Mutations in an antibody Fv designed against a Mycolicibacterium 2Fe-2S ferredoxin-type domain-containing protein

The surface covered by the antibody consisted mainly of two loops of the target, a 2Fe-2S ferredoxin-type domain-containing protein from Mycolicibacterium. One loop presented cysteines, an isoleucine and small polar residues. The other carried a tryptophan and a tyrosine among acidic residues and ran into a helix. Nothing was tested at the bench, so all structures and effects on binding are computational predictions.

Target sequence: MGALGRLRRLVARDDGTPPATPRIPEFTVYLDRSQRELAVAQDVSVLEAIEAAGVEAPNSCRNGICGSCETRIISGAPVHRDWYLDDEQRRSGAVMTICVSRAEPGSHLVLDL

Starting Fv: VH: QVQLVQSGAEVKKPGSSVKVSCKASGGIFGDPLTSWVRQAPGQGLEWMGWIIPISGNTNYAQKFQGRVIITADESSNTAYMELNSLKSEDTAVYYCAKLVRITSRGGRSITTNTGIIWGQGTMVTVSS VL: DIVLTQTPLSLPVSLGDQASISCRSSQSLVGSSGNTFLHWYLQKPGQSPKLLIYKVSNLFSGVPDRFSGSGSGTDFTLKISRVEAEDLGVYFCSQLSTDLRLTFGAGTKLELK

HC and LC mark residues of the antibody's heavy and light chains, and residues without a prefix belong to the target. Numbering is sequential along each chain and follows no antibody scheme.

In the starting model, LC T98 and LC L100 met the target's cysteine loop, and LC S33, LC N35 and LC F37 gathered around Y84. HC P32 and HC R101 lay against W83. Each trial was made from, and compared with, the best design so far, called the baseline.

In trial 1, HC N113R was predicted to leave binding about the same. Neither residue made a lasting target contact from this CDR-H3 position. Elsewhere, CDR-L1 exchanged some contacts with Y84 and C66 for hydrogen bonds to E70 and Q89, to no net advantage. The mutation was not kept.

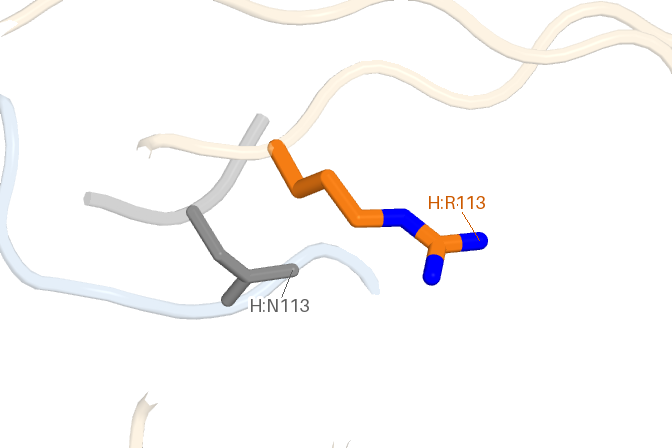
HC N113R is shown with the old binder laid onto the new pose, the old side chain gray and the new one orange, and no target residue (blue in other close-ups) near enough to draw. These views use one predicted model apiece and draw its polar contacts as dashes; only those that persist from model to model count as bonds in the text.

Trial 2 combined LC N35E with LC L100K and was predicted to impair binding severely. LC N35 had touched and hydrogen-bonded to Y84, and LC L100 had rested on C61 and I65. The variant could not be placed reliably, so its contacts were unknown. Burying charge against these uncharged residues may have been costly, but neither mutation could be blamed alone. Both were discarded.

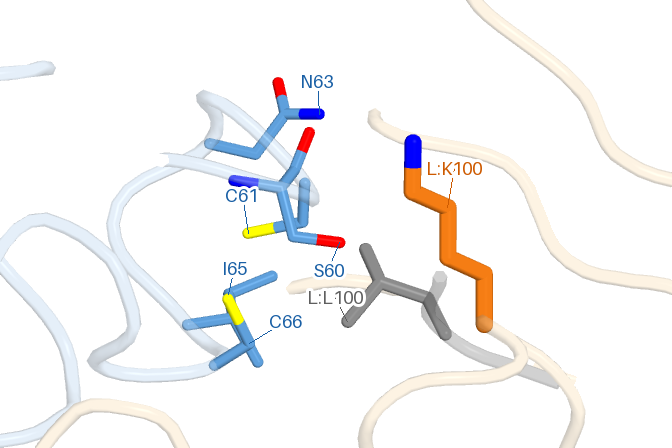
LC L100K is shown near target S60, C61, N63, I65 and C66, with the variant laid onto the earlier design's pose.

HC R101L, in trial 3, made little difference to predicted binding and was set aside. The CDR-H3 arginine had lain against W83, close to the like charge of R90. Leucine preserved the W83 contact and removed that charge, which suggested that any repulsion was minor or offset by other effects.

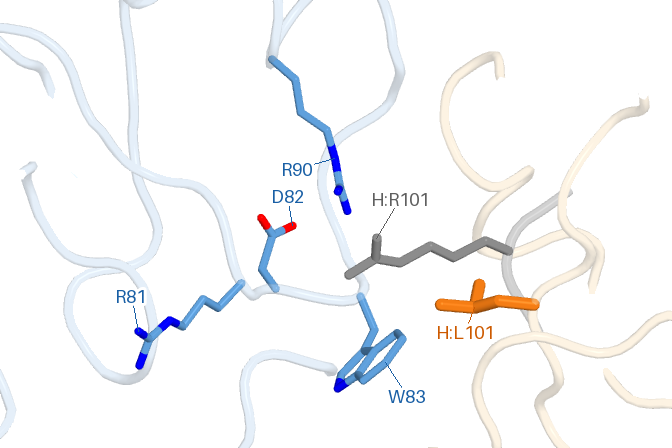
HC R101L is shown with target R81, D82, W83 and R90.

Predicted binding also held steady with HC T112S in trial 4. Threonine only grazed the stretch from Y84 to R90, and serine likewise only brushed D86, D87 and R90. LC S33 lost its packing with Y84 and LC T98 a hydrogen bond to S60, without evident cost. The starting design remained the baseline.

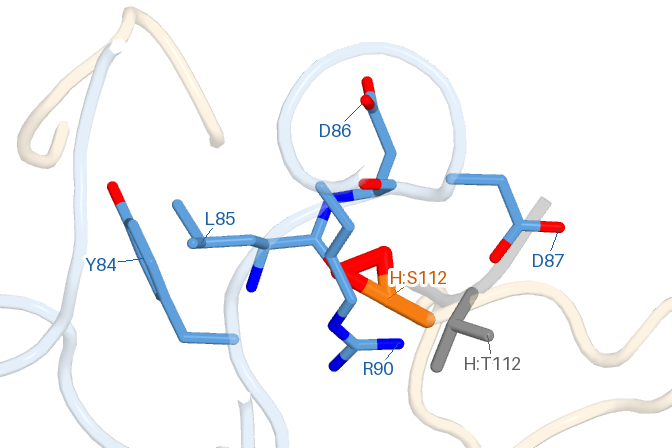
HC T112S is shown with target Y84, L85, D86, D87 and R90.

In trial 5, LC S32I was predicted to improve binding. The CDR-L1 serine had hydrogen-bonded to the backbone of S68, whereas isoleucine leaned against E70. LC S33 gained a hydrogen bond to E70 and HC L99 reached W83, while CDR-L1 gave up some contacts with Y84 and C66. Glutamate offers nonpolar carbons beneath its charged tip, and covering these may have helped. The mutation entered the baseline.

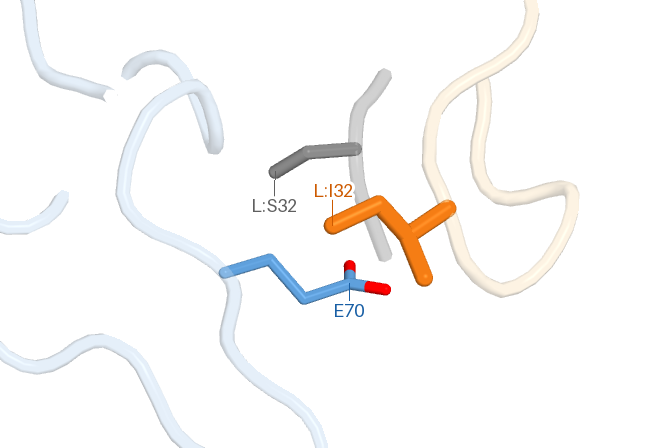
LC S32I is shown beside target E70, with the old binder laid onto the new pose.

Trial 6 introduced LC F37W, which was predicted to boost binding further. In the baseline, phenylalanine had contacted only Y84. Tryptophan kept that contact, extended to I65 and hydrogen-bonded to its backbone. The larger ring, with an NH group that phenylalanine lacks, plausibly fitted better between the two target loops, although the trial did not show which feature mattered. It was carried forward.

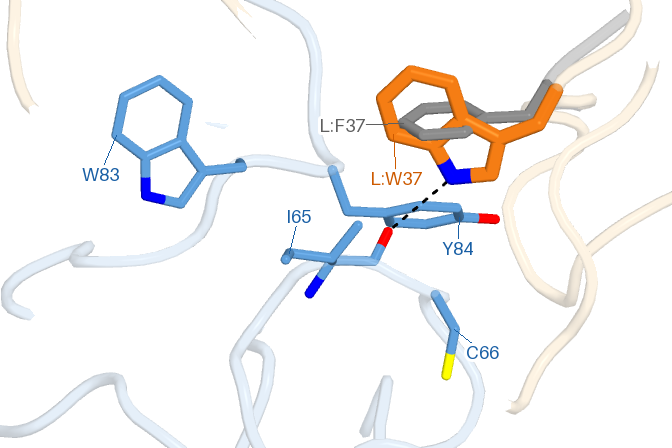
LC F37W is shown with target I65, C66, W83 and Y84.

HC R101V, in trial 7, was predicted to diminish binding and was rejected. By this stage the arginine also hydrogen-bonded to the backbone of D82. Valine still touched W83 but lost that bond, and LC W37 no longer packed against I65. Leucine may have been tolerated earlier because there was then no D82 bond to lose, or because it reaches further than the short, β-branched valine.

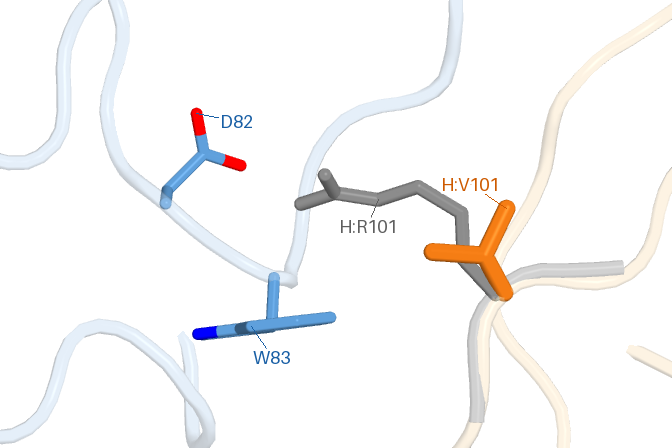
HC R101V is shown with target D82 and W83.

Trial 8 paired HC L33Y with HC S109R and was predicted to improve binding. HC position 33, in CDR-H1, only skimmed I65 before and after, and HC position 109, in CDR-H3, had no persistent target contact in either form. The contacts therefore did not explain the gain, and neither mutation was tested alone. Both joined the baseline.

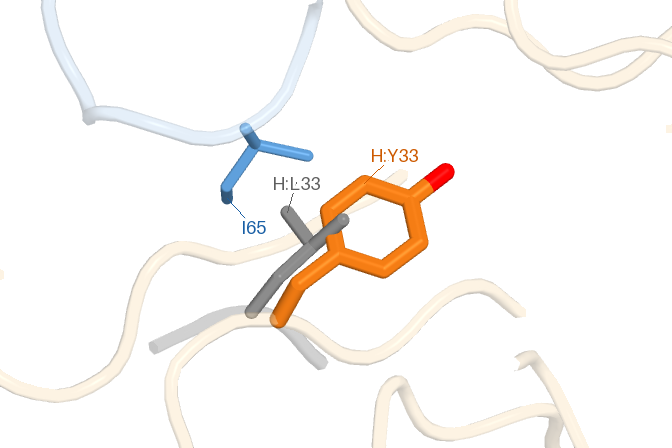
HC L33Y is shown beside target I65.

With HC S104R, in trial 9, no appreciable change in binding was predicted. Neither serine nor arginine engaged the target steadily, so the added charge apparently found no acidic partner. Serine was retained.

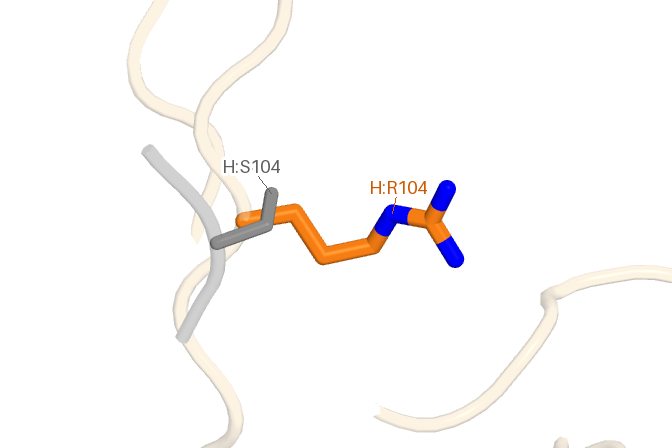
HC S104R is shown with no target residue close enough to draw.

In trial 10, LC W37M was predicted to leave binding roughly unchanged. Methionine stayed against Y84 but lost the packing and hydrogen bond with I65, and LC N35 lost a hydrogen bond to Q89. Meanwhile, LC I32 gained a backbone hydrogen bond to E70 and contacts with T71 and V95, which may have compensated. Tryptophan's hold on I65 thus seemed replaceable, though the baseline kept it.

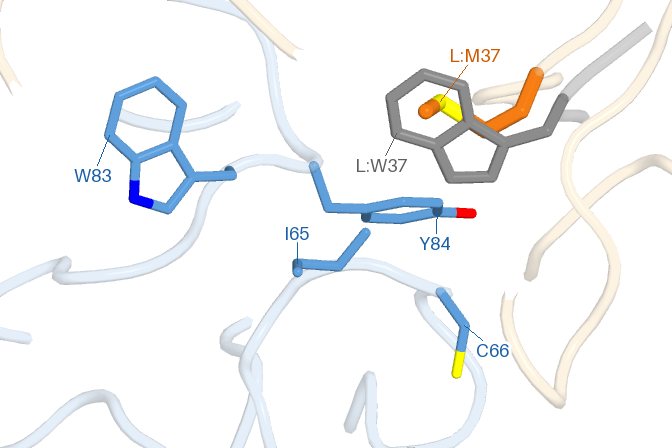
LC W37M is shown with target I65, C66, W83 and Y84.

Trial 11 combined HC I110G with LC L100I and had little effect on predicted binding. Glycine removed a glancing contact with D87. In CDR-L3, isoleucine covered C61, I65 and C66 as leucine had, consistent with their similar size and nonpolar character. HC Y33 settled against I65, while LC T98 lost contact with C66. Neither mutation was adopted.

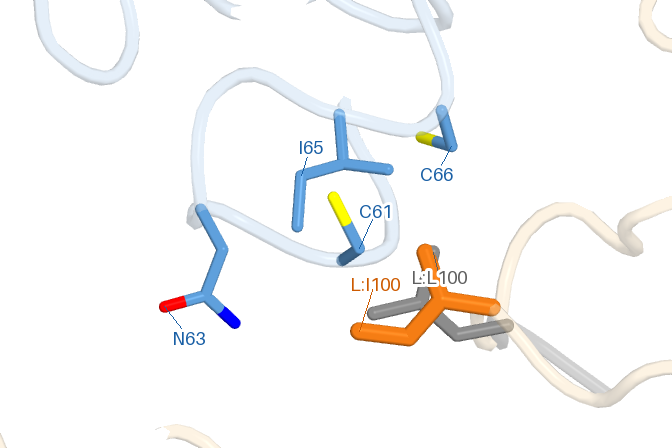
LC L100I is shown with target C61, N63, I65 and C66.

HC G30R, in trial 12, was predicted neither to boost nor to diminish binding. Arginine can stack on an aromatic ring, but from this CDR-H1 position it only brushed W83, as glycine had. The baseline stood.

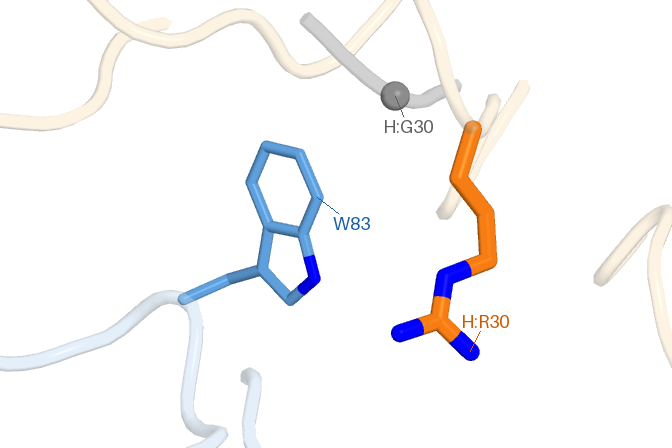
HC G30R is shown beside target W83.

In trial 13, LC L100Q was predicted to diminish binding sharply and was discarded. Leucine had nestled against C61, I65 and C66, whereas the variant yielded no trustworthy pose. A polar amide was probably ill suited to this nonpolar patch. By extension, LC L100K might have been enough to cause the loss in trial 2, although the effect of LC N35E remained unknown.

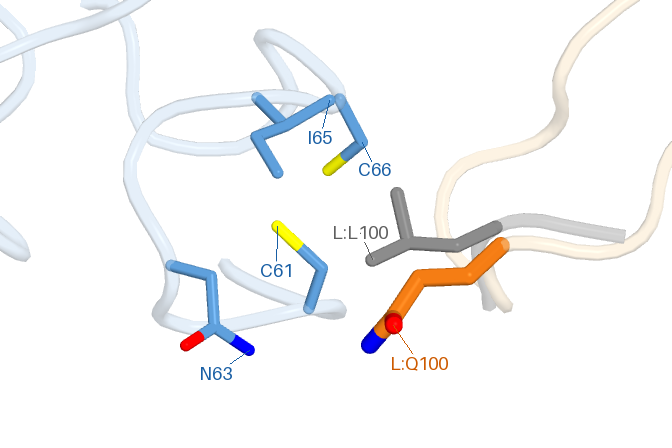
LC L100Q is shown near target C61, N63, I65 and C66, with the variant laid onto the earlier design's pose.

Trial 14 tested LC T98N, and predicted binding stayed level. Threonine's side-chain hydrogen bond to S60 and its contact with C66 gave way to a hydrogen bond from asparagine to S68, and the LC I32 backbone gained one to E70. The bonds from the CDR-L3 backbone to S60 and C61 persisted, which may explain the tolerance. Threonine was kept.

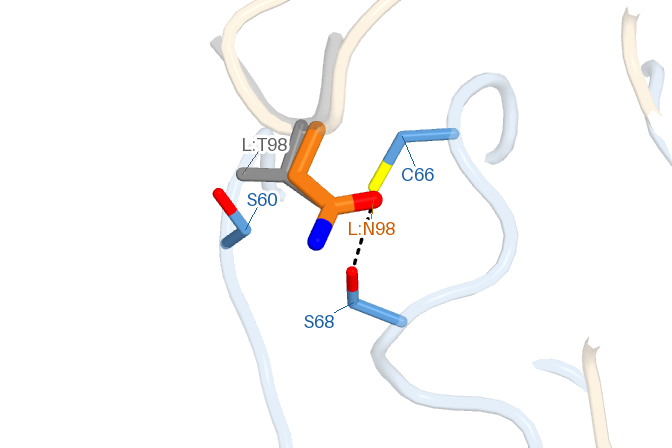
LC T98N is shown with target S60, C66 and S68.

LC L100F, in trial 15, was predicted to impair binding greatly. Phenylalanine still touched C61, I65 and C66, but CDR-H3 lost the backbone hydrogen bond between HC T112 and D87, the packing of HC N113 against D86, and the bond from HC T114 to the W83 backbone. The bulkier ring may have shifted the antibody enough to loosen its hold on the other loop. The mutation was rejected.

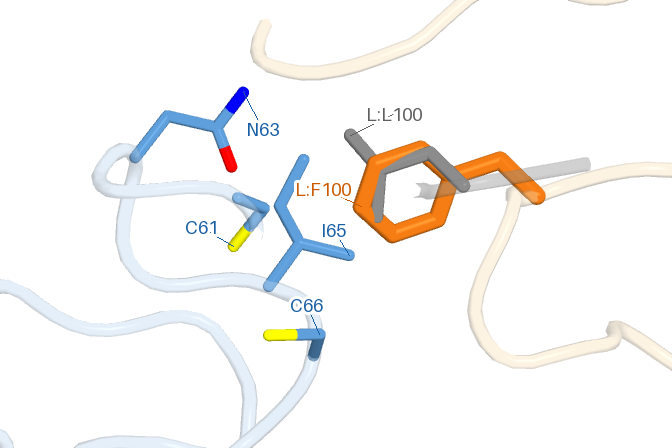
LC L100F is shown with target C61, N63, I65 and C66.

In trial 16, HC I110R left predicted binding much as it was. Like isoleucine, arginine made only marginal contact with D87, and no salt bridge appeared despite the opposite charges. It was not carried forward.

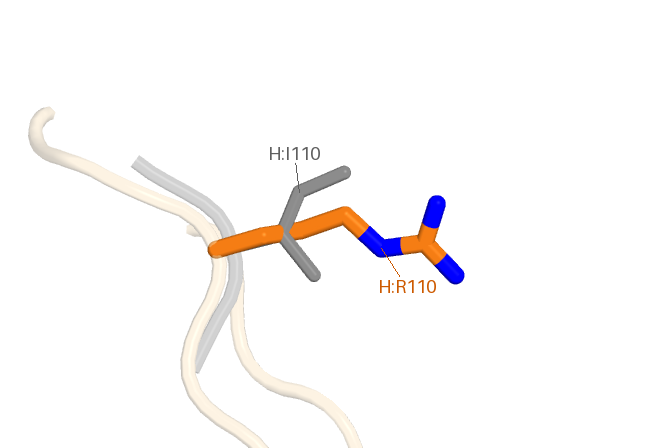
HC I110R is shown with no target residue close enough to draw.

The best design overall was the baseline established in trial 8, carrying LC S32I, LC F37W, HC L33Y and HC S109R. Together these mutations were predicted to improve binding greatly over the starting Fv.

Final Fv: VH: QVQLVQSGAEVKKPGSSVKVSCKASGGIFGDPYTSWVRQAPGQGLEWMGWIIPISGNTNYAQKFQGRVIITADESSNTAYMELNSLKSEDTAVYYCAKLVRITSRGGRRITTNTGIIWGQGTMVTVSS VL: DIVLTQTPLSLPVSLGDQASISCRSSQSLVGISGNTWLHWYLQKPGQSPKLLIYKVSNLFSGVPDRFSGSGSGTDFTLKISRVEAEDLGVYFCSQLSTDLRLTFGAGTKLELK

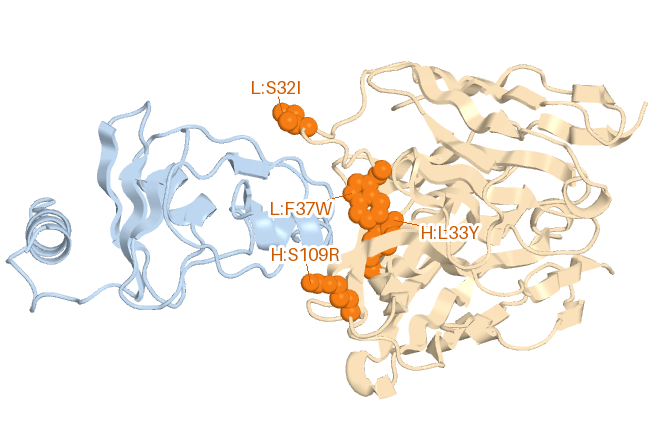
The whole final complex is shown with the target pale blue, the binder pale orange and the side chains that differ from the start as orange spheres.

Overall, the predictions favored a binder that held both target loops at once. The most demanding position tested was LC 100, where C61, I65 and C66 called for a medium-sized aliphatic side chain, leucine or apparently isoleucine. Nearby, LC 98 bonded through its backbone to S60 and C61 and accepted threonine or asparagine. In CDR-L1, isoleucine was preferred to serine at LC 32, beside E70. Tryptophan was preferred to phenylalanine at LC 37, against Y84, with methionine about as good as tryptophan.

On the heavy chain, HC P32, HC L99 and HC R101 surrounded W83, and HC 112 to 114 lay along W83, D86 and D87. The predictions favored a long side chain at HC 101, and HC Y33 with HC R109 as a pair. They gave no reward for lone arginines added at HC 30, 104, 110 or 113. They argued against valine at HC 101 and, most strongly, against a polar, bulky aromatic or probably charged side chain at LC 100.